Modelled changes to an antibody Fv against an archaeal thioredoxin

The starting design is an antibody Fv that sits across a surface loop of thioredoxin from Candidatus Poseidoniales. All structures and effects on binding described here come from computer prediction, with no laboratory measurement behind them. Residues are numbered sequentially along each chain.

Target: MHLRAMTHVDEALGQGGRITLLVIGRPGCDDCTRWHHELEQWEGSPLLDIVTLNIRSDLGSSFKEANTWASHIDMVPFNVLYVNGEACAHWNGGQLTGLTDRLAQTGGSPSS

Starting design: VH: QVQLKESGPGLVAPSQSLSITCTVSGFSLTDYEVNWVRQPPGKGLEWLGMILLNGSAEYNSALKSRLSISKDNSKSQVFLKMNSLHTDDTARYYCARAKGKGFAYWGQGTTLTVSS VL: DIQMTQSPASLSASVGETVTITCRASGNINGYLAWYQQKQGKSPQLLVYYADKLADGVPSRFSGSGSGTQYSLKINSLQPEDFGSYYCQHFYSNTITFGGGTKLEIK

Co-folded model of the target and the binder:
């Protein structure tokens, strides 16, 4: 799957029948690097978009201000699944089964 | 190695129902969506629908009233059912799986002829 | 649903020529567009995904471009094996549509 960096704190995630996986990490996180690599090798879903955020960046600080639950993230990589513009699942860890199990629960196309 | 293979009845009379099976290997249906596409002779590709990870389906809006897509994860099978067949439903029927944002894997297709 | 308008519907060209096929979406699809080649009697084959990314094993004479609602497939220096039909398709929504196709024939 292609990974793209978040560009704006108010970016619309999980809109238009799409699902967005937000992957939150930090510089120097080896587990984050391994998770990104695993996601890049994964063939994925045509309905899924993958967006990355460096929690230590200026954008990361703005994101925590807009999403108060994110201030409690103490372990990375941290994952958030967005459907219909709403965060519907969040978890820490970099295992593909964690993602695919949650995608199977959400159905891949919640707007229809 | 990712593989998809369609199997169907070949010839069906008008007003009857179609059932086509896509058997997959090299991946799990719990991890990937599968899509159905058809092609009438000498015509273009038409997307029919998609079976989602949770077992629900999305359909081409023009055909939705006649289509049903389901799967059996344990048998690695996806099923396409179509009711009230017309001669215009004569086509080659494919199942396909995406790699990211493109259908990288296609079955060989199976031909359905709808004729008296 | 987003509709795809593909042009031209047919095209004649000689080996060694460069051709361009275009696809227009009825709404912004943010580069979520794929191109396929289909030779007569065969399954479609993915050429390009995400508007400009070449699929594995596809020759570099193929290239995709575009953004928003306007997309193109360019084939440089046509080879005999390039003749066949070409289709665009979007992955922007969960109701997927193909373009009408372009038949590329030898002149």
């Amino acid at each position: 799957m292609h990974l793209r960096a978040m560009t704006h704190v108010d970016e619309a995630l999980g809109q238009g029948g799409r699902i967005t996986l937000l992957v939150i990490g930090r510089p120097g996180c080896d587990d984050c690097t391994r998770w990104h690599h695993e996601l890049e090798q994964w063939e994925g879903s045509p309905l899924l978009d993958i967006v990355t955020l460096n929690i230590r960046s200026d954008l990361g600080s703005s994101f925590k201000e807009a999403n108060t639950w994110a201030s409690h993230i103490d372990m990375v990589p941290f994952n958030v699944l967005y459907v219909n513009g709403e965060a519907c699942a969040h978890w820490n860890g970099g295992q593909l089964t964690g993602l695919t199990d949650r995608l199977a629960q959400t159905g891949g196309s919640p707007s229809s | 190695q990712v593989q998809l293979k369609e199997s169907g009845p070949g010839l069906v009379a008008p007003s009857q129902s179609l059932s086509i099976t896509c058997t997959v290997s090299g991946f799990s249906l719990t991890d990937y969506e599968v899509n159905w596409v058809r092609q009438p002779p000498g015509k273009g590709l038409e997307w029919l629908g998609m079976i989602l990870l949770n077992g629900s389906a999305e359909y081409n809006s023009a055909l939705k009233s006649r289509l049903s897509i389901s799967k059996d994860n344990s048998k690695s099978q996806v099923f396409l059912k179509m009711n009230s067949l017309h001669t215009d439903d004569t086509a080659r029927y494919y199942c396909a799986r995406a790699k990211g944002k493109g259908f990288a894997y296609w079955g060989q297709g199976t031909t359905l002829t709808v004729s008296s | 649903d987003i509709q795809m308008t593909q042009s031209p519907a047919s095209l004649s060209a000689s080996v060694g020529e460069t051709v361009t096929i275009t696809c227009r979406a009825s709404g912004n699809i943010n580069g979520y567009l794929a191109w396929y080649q289909q030779k007569q009697g065969k399954s479609p084959q993915l050429l390009v995904y995400y508007a400009d990314k070449l699929a594995d094993g596809v020759p570099s004479r193929f290239s995709g471009s575009g953004s928003g609602t306007q997309y193109s497939l360019k084939i440089n220096s046509l080879q005999p094996e390039d003749f066949g039909s070409y289709y665009c398709q979007h992955f922007y929504s969960n109701t997927i549509t193909f373009g009408g196709g372009t038949k590329l024939e030898i002149k």

Heavy-chain R97, K99, G100 and Y105 gather around target E43, while heavy-chain K101 forms a salt bridge with target D49. Heavy-chain CDR-H2 rests against the target helix bearing L103 and A104, and the light chain meets target R18 and D49.

The first step is heavy-chain D31V in CDR-H1, where the aspartate only grazes target W42 and T100. The complex is predicted to form more readily, and this becomes the best design so far. Valine packs against W42, as heavy-chain Y32 now does, and CDR-H2 gains contact with the helix. A nonpolar side chain probably suits the tryptophan better than a charge.

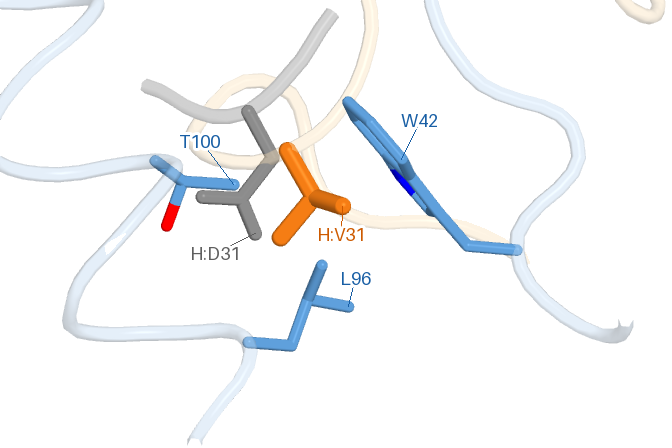
Heavy-chain D31V near target W42, L96 and T100, with the old side chain gray, the new one orange and target residues blue. These views use one predicted model apiece and draw its polar contacts as dashes; the description keeps to bonds found in a majority of the models.

Light-chain F91Y alters a CDR-L3 residue that lies against target P46 and hydrogen-bonds to target R18 through its backbone. The change is predicted to be strongly affinity-reducing and is dropped. The model cannot place the variant reliably, perhaps because there is no room for the added hydroxyl.

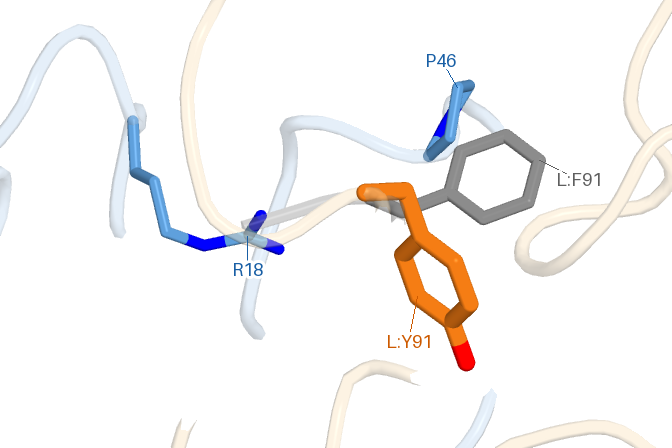
Light-chain F91Y with target R18 and P46.

The next step pairs heavy-chain V31T and Y105F. The valine touches target W42, and the tyrosine packs and hydrogen-bonds with target E43. The predicted effect is weaker binding, so neither is kept. Threonine contacts target T100 instead of W42, and phenylalanine stays against E43 without the hydrogen bond. Either loss could be responsible.

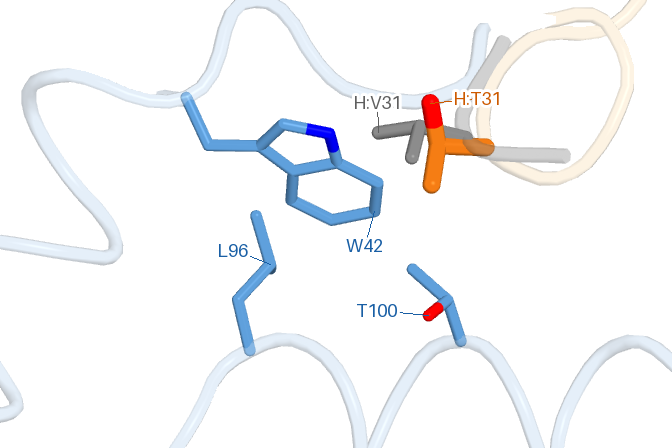
Heavy-chain V31T with target W42, L96 and T100.

Heavy-chain N54S, at a residue touching target A104 and G107, comes with light-chain F91A, which removes the ring beside target P46. The complex is expected to form more readily, and both changes enter the best design so far. Serine preserves the asparagine's contacts, including a hydrogen bond to the G107 backbone. Alanine hardly reaches P46, while heavy-chain K101 gains a hydrogen bond to that proline's backbone. Smaller side chains may let the loops settle, though the credit cannot be divided.

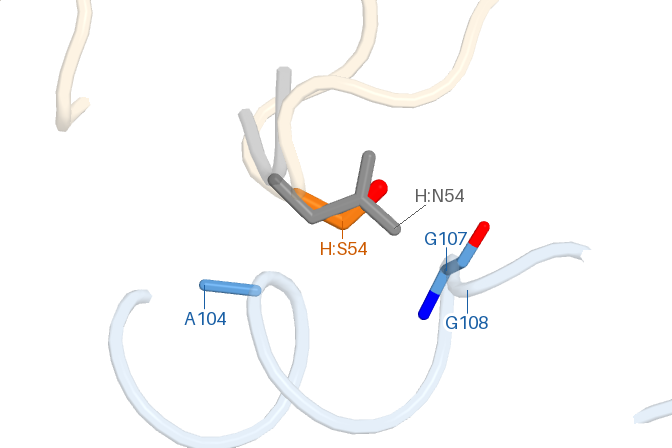
Heavy-chain N54S with target A104, G107 and G108.

Light-chain Y50V and S93T replace a tyrosine against target H2 and a serine that brushes target G16 and L47. The pair is computed to be roughly affinity-neutral and is not adopted. Valine makes no lasting contact and threonine remains marginal, suggesting that the H2 contact contributes little.

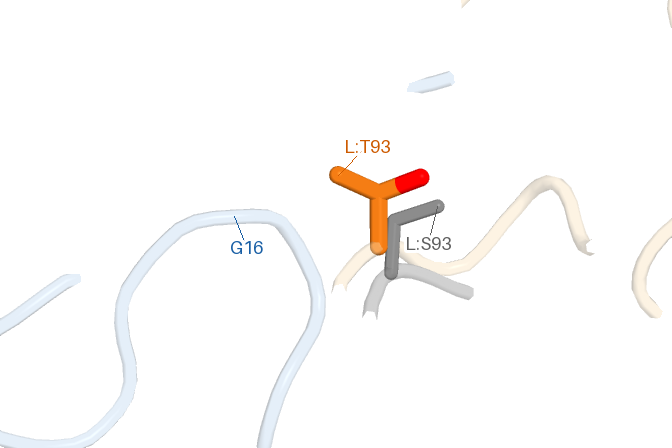
Light-chain S93T with target G16.

Heavy-chain K99H alters a salt-bridge partner of target E43, and light-chain Y32E replaces a ring that lies against target R18 and hydrogen-bonds to target D49. Binding is predicted to become much weaker, and the pair is discarded. No dependable pose emerges. Histidine is shorter than lysine and mostly uncharged, and glutamate could repel D49.

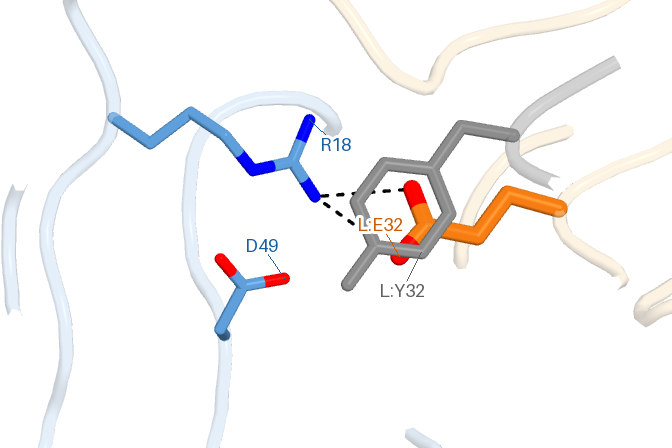
Light-chain Y32E with target R18 and D49.

Heavy-chain E58Y, at a CDR-H2 position that by now has no consistent target contact, is combined with light-chain Y50V, again replacing the ring at target H2. The complex is predicted to form more readily, and both are carried into the best design so far. The new tyrosine packs against target L47, while the valine makes no stable contact. Since Y50V was earlier part of a neutral pair, covering the leucine is the more plausible source of the gain.

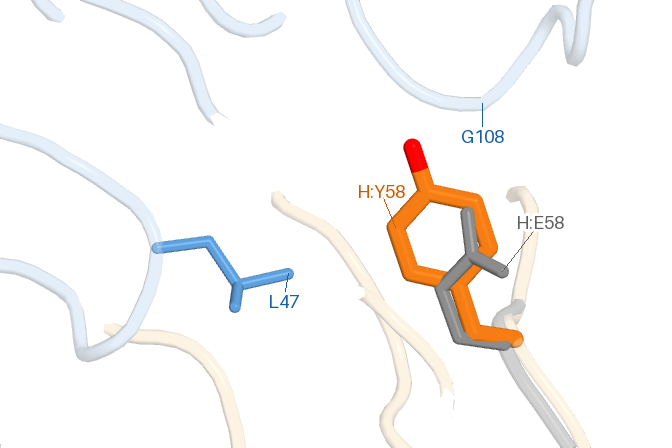
Heavy-chain E58Y with target L47 and G108.

Heavy-chain S54N and R97N change the serine against target A104 and an arginine salt-bridged to target E43. The pair is modelled as sharply affinity-reducing and is set aside. The variant has no reliable placement. Earlier designs accommodated asparagine at 54, so suspicion falls mainly on the lost positive charge.

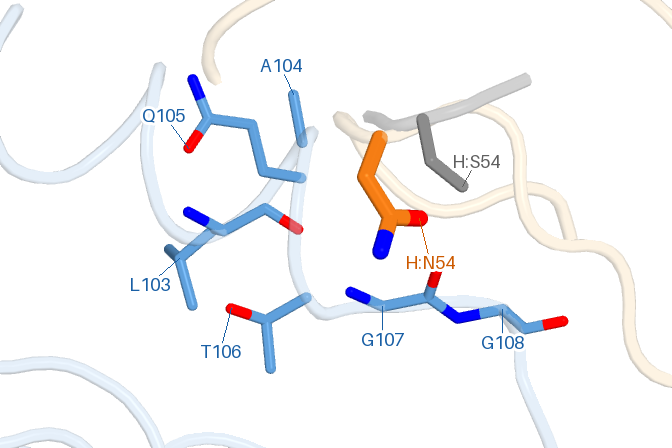
Heavy-chain S54N laid onto the earlier design's pose, with target residues L103 to G108.

Heavy-chain M50Y replaces a methionine against target P46 and L47. It comes with light-chain Y92E, whose tyrosine packs on target R18 and bonds to it through the backbone. The expected effect is far weaker binding, and neither is retained. The pose becomes uncertain. A rigid ring may not fit where methionine bends, and glutamate, although opposite in charge to R18, lacks an aromatic face for it.

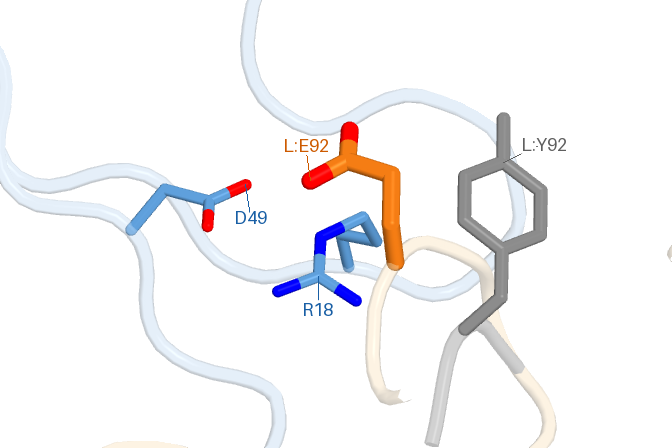
Light-chain Y92E with target R18 and D49.

Light-chain A91G and S93V alter the alanine whose backbone now bonds to target R18 and the serine skirting target G16 and L47. The complex is expected to form less readily, so both are left behind. Their own contacts are unchanged, though light-chain Y32 loses its packing on target D49. Glycine might loosen the loop, but the contacts offer no clear explanation.

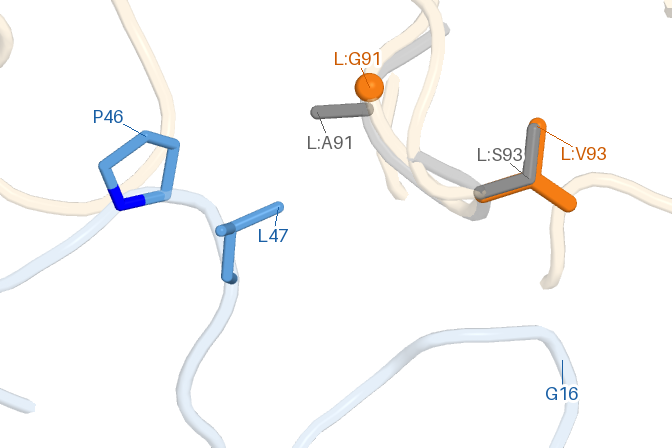
Light-chain A91G and S93V with target G16, P46 and L47.

Heavy-chain Y105D and light-chain Y32F replace tyrosines that hydrogen-bond to target E43 and D49, respectively. The pair is predicted to be strongly affinity-reducing and is dropped. The model settles on no trustworthy arrangement. Aspartate would put negative charge near E43, and phenylalanine has no hydroxyl for D49, so both could contribute.

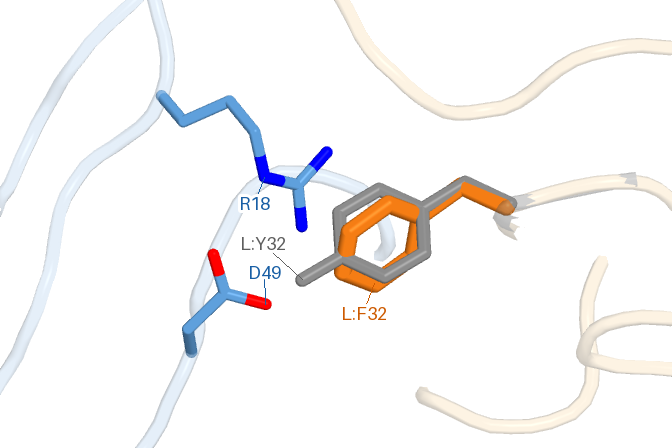
Light-chain Y32F laid onto the earlier design's pose, with target R18 and D49.

Heavy-chain V31S and light-chain Y92S change the residues resting on target W42 and R18, respectively. Binding is expected to get much weaker, and the best design so far stands. Both serines make only glancing contacts, and the backbone hydrogen bonds from light-chain 91 and 92 to R18 disappear. The larger side chains may help hold the neighbouring backbone in place.

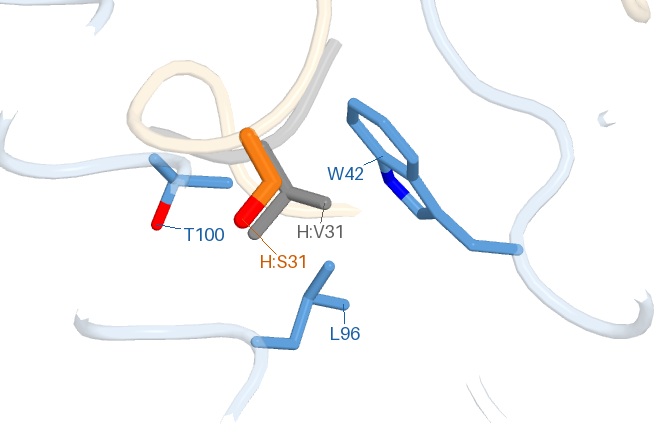
Heavy-chain V31S with target W42, L96 and T100.

Heavy-chain S54V, beside target A104, is tried with light-chain A91Q, whose backbone meets target R18. The complex is predicted to form far less readily, and the pair is discarded. No convincing pose is found. Branched, nonpolar valine may suit the helix end poorly, or glutamine may disturb the light-chain loop.

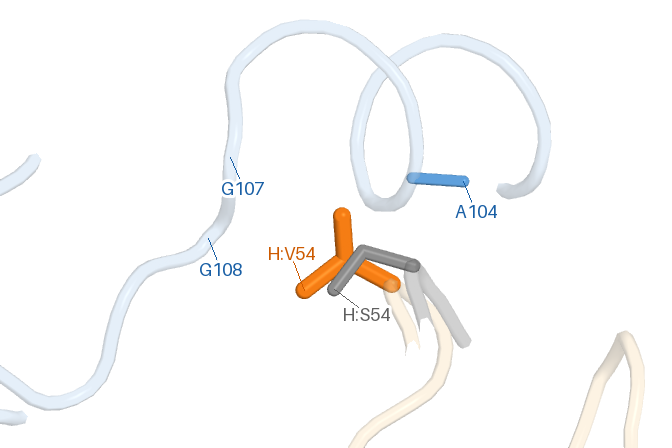
Heavy-chain S54V with target A104, G107 and G108.

Heavy-chain L53Q and G100A alter the leucine against target T100, L103 and A104 and the glycine bonded backbone to backbone with target E43. The pair is computed to be strongly affinity-reducing and is not kept. Alanine preserves the backbone bond, but glutamine retains only L103. A polar side chain probably covers this helix face poorly, although strain from the alanine cannot be excluded.

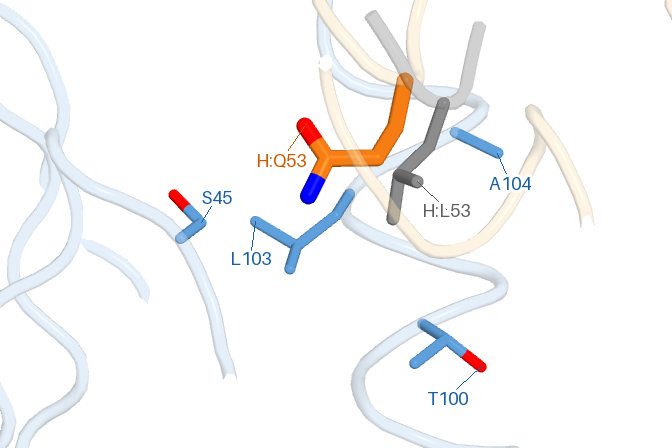
Heavy-chain L53Q with target S45, T100, L103 and A104.

Light-chain Y32N and S93L replace the tyrosine spanning target R18 and D49 and the serine near target G16. The modelled effect is weaker binding, and neither goes forward. Leucine now packs on G16, but asparagine scarcely reaches R18 and loses D49. The new contact apparently cannot make up for the missing ring.

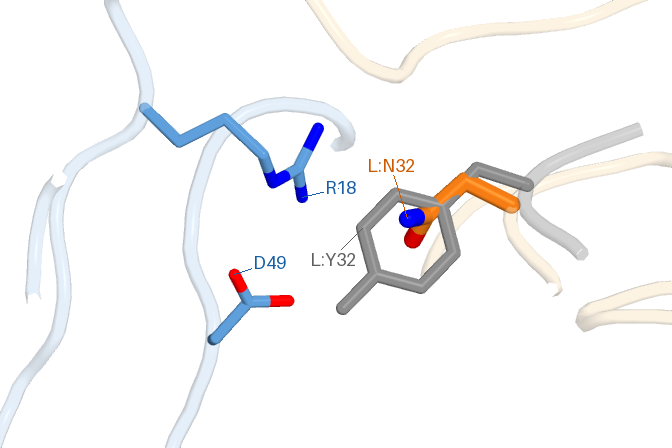
Light-chain Y32N with target R18 and D49.

Heavy-chain L53F changes the leucine on the target helix, and light-chain A91F changes the alanine at target R18. The complex is expected to form much less readily, and both are set aside. Phenylalanine at 53 keeps target L103 and A104 but loses T100, while that at 91 regains target P46. Heavy-chain V31 comes off target W42 and light-chain Y92 stops packing on R18, suggesting that the added bulk shifts the Fv.

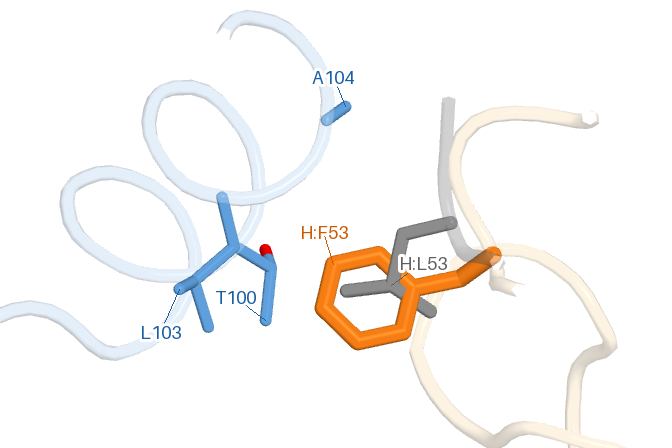
Heavy-chain L53F with target T100, L103 and A104.

Heavy-chain Y32S and L52G replace a tyrosine lying along target W42, E43 and G44 and a leucine against target G107. The pair is predicted to be sharply affinity-reducing and is dropped. The variant cannot be placed with confidence, plausibly because both changes strip away packing surface.

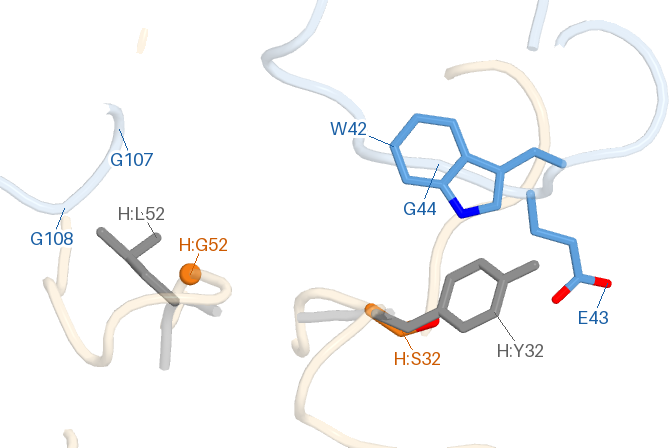
Heavy-chain Y32S and L52G with target W42, E43, G44, G107 and G108.

The best design overall carries heavy-chain D31V, N54S and E58Y with light-chain Y50V and F91A. It has a confidently modelled interface and is predicted to bind far better than the starting design.

Final design: VH: QVQLKESGPGLVAPSQSLSITCTVSGFSLTVYEVNWVRQPPGKGLEWLGMILLSGSAYYNSALKSRLSISKDNSKSQVFLKMNSLHTDDTARYYCARAKGKGFAYWGQGTTLTVSS VL: DIQMTQSPASLSASVGETVTITCRASGNINGYLAWYQQKQGKSPQLLVYVADKLADGVPSRFSGSGSGTQYSLKINSLQPEDFGSYYCQHAYSNTITFGGGTKLEIK

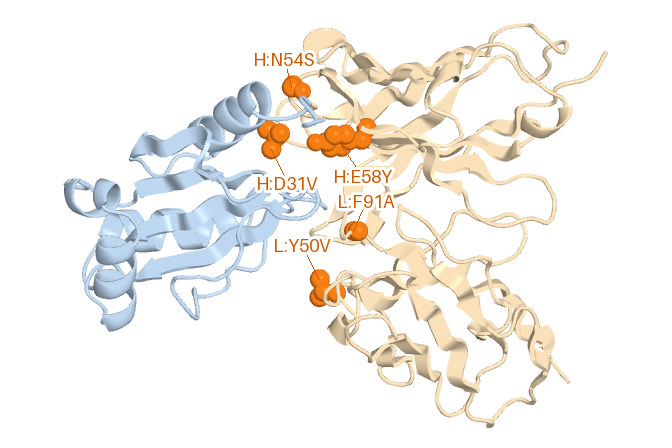
The whole final complex, with the target pale blue, the binder pale orange and side chains that differ from the start as orange spheres.

For this target, the predictions favor positive charge and hydrogen-bond donors around E43, supplied by heavy-chain R97, K99 and Y105 and the backbone of G100. At target R18 and D49 they favor tyrosines at light-chain 32 and 92, with heavy-chain K101 pairing with the aspartate. The nonpolar patches call for fitted packing: heavy-chain V31 and Y32 at target W42, M50 and Y58 at target L47, and L53 on the helix. Small residues, serine at heavy-chain 54 and alanine at light-chain 91, are favored together, while light-chain 50 and 93 seem to contribute little.

The predictions argue against removing positive charge near target E43, bringing acids near E43 or D49, shrinking the tyrosines around target W42 and R18, putting small polar residues at heavy-chain 31, or enlarging light-chain 91. Because most changes came in pairs, these preferences are firmer for combinations than for individual positions.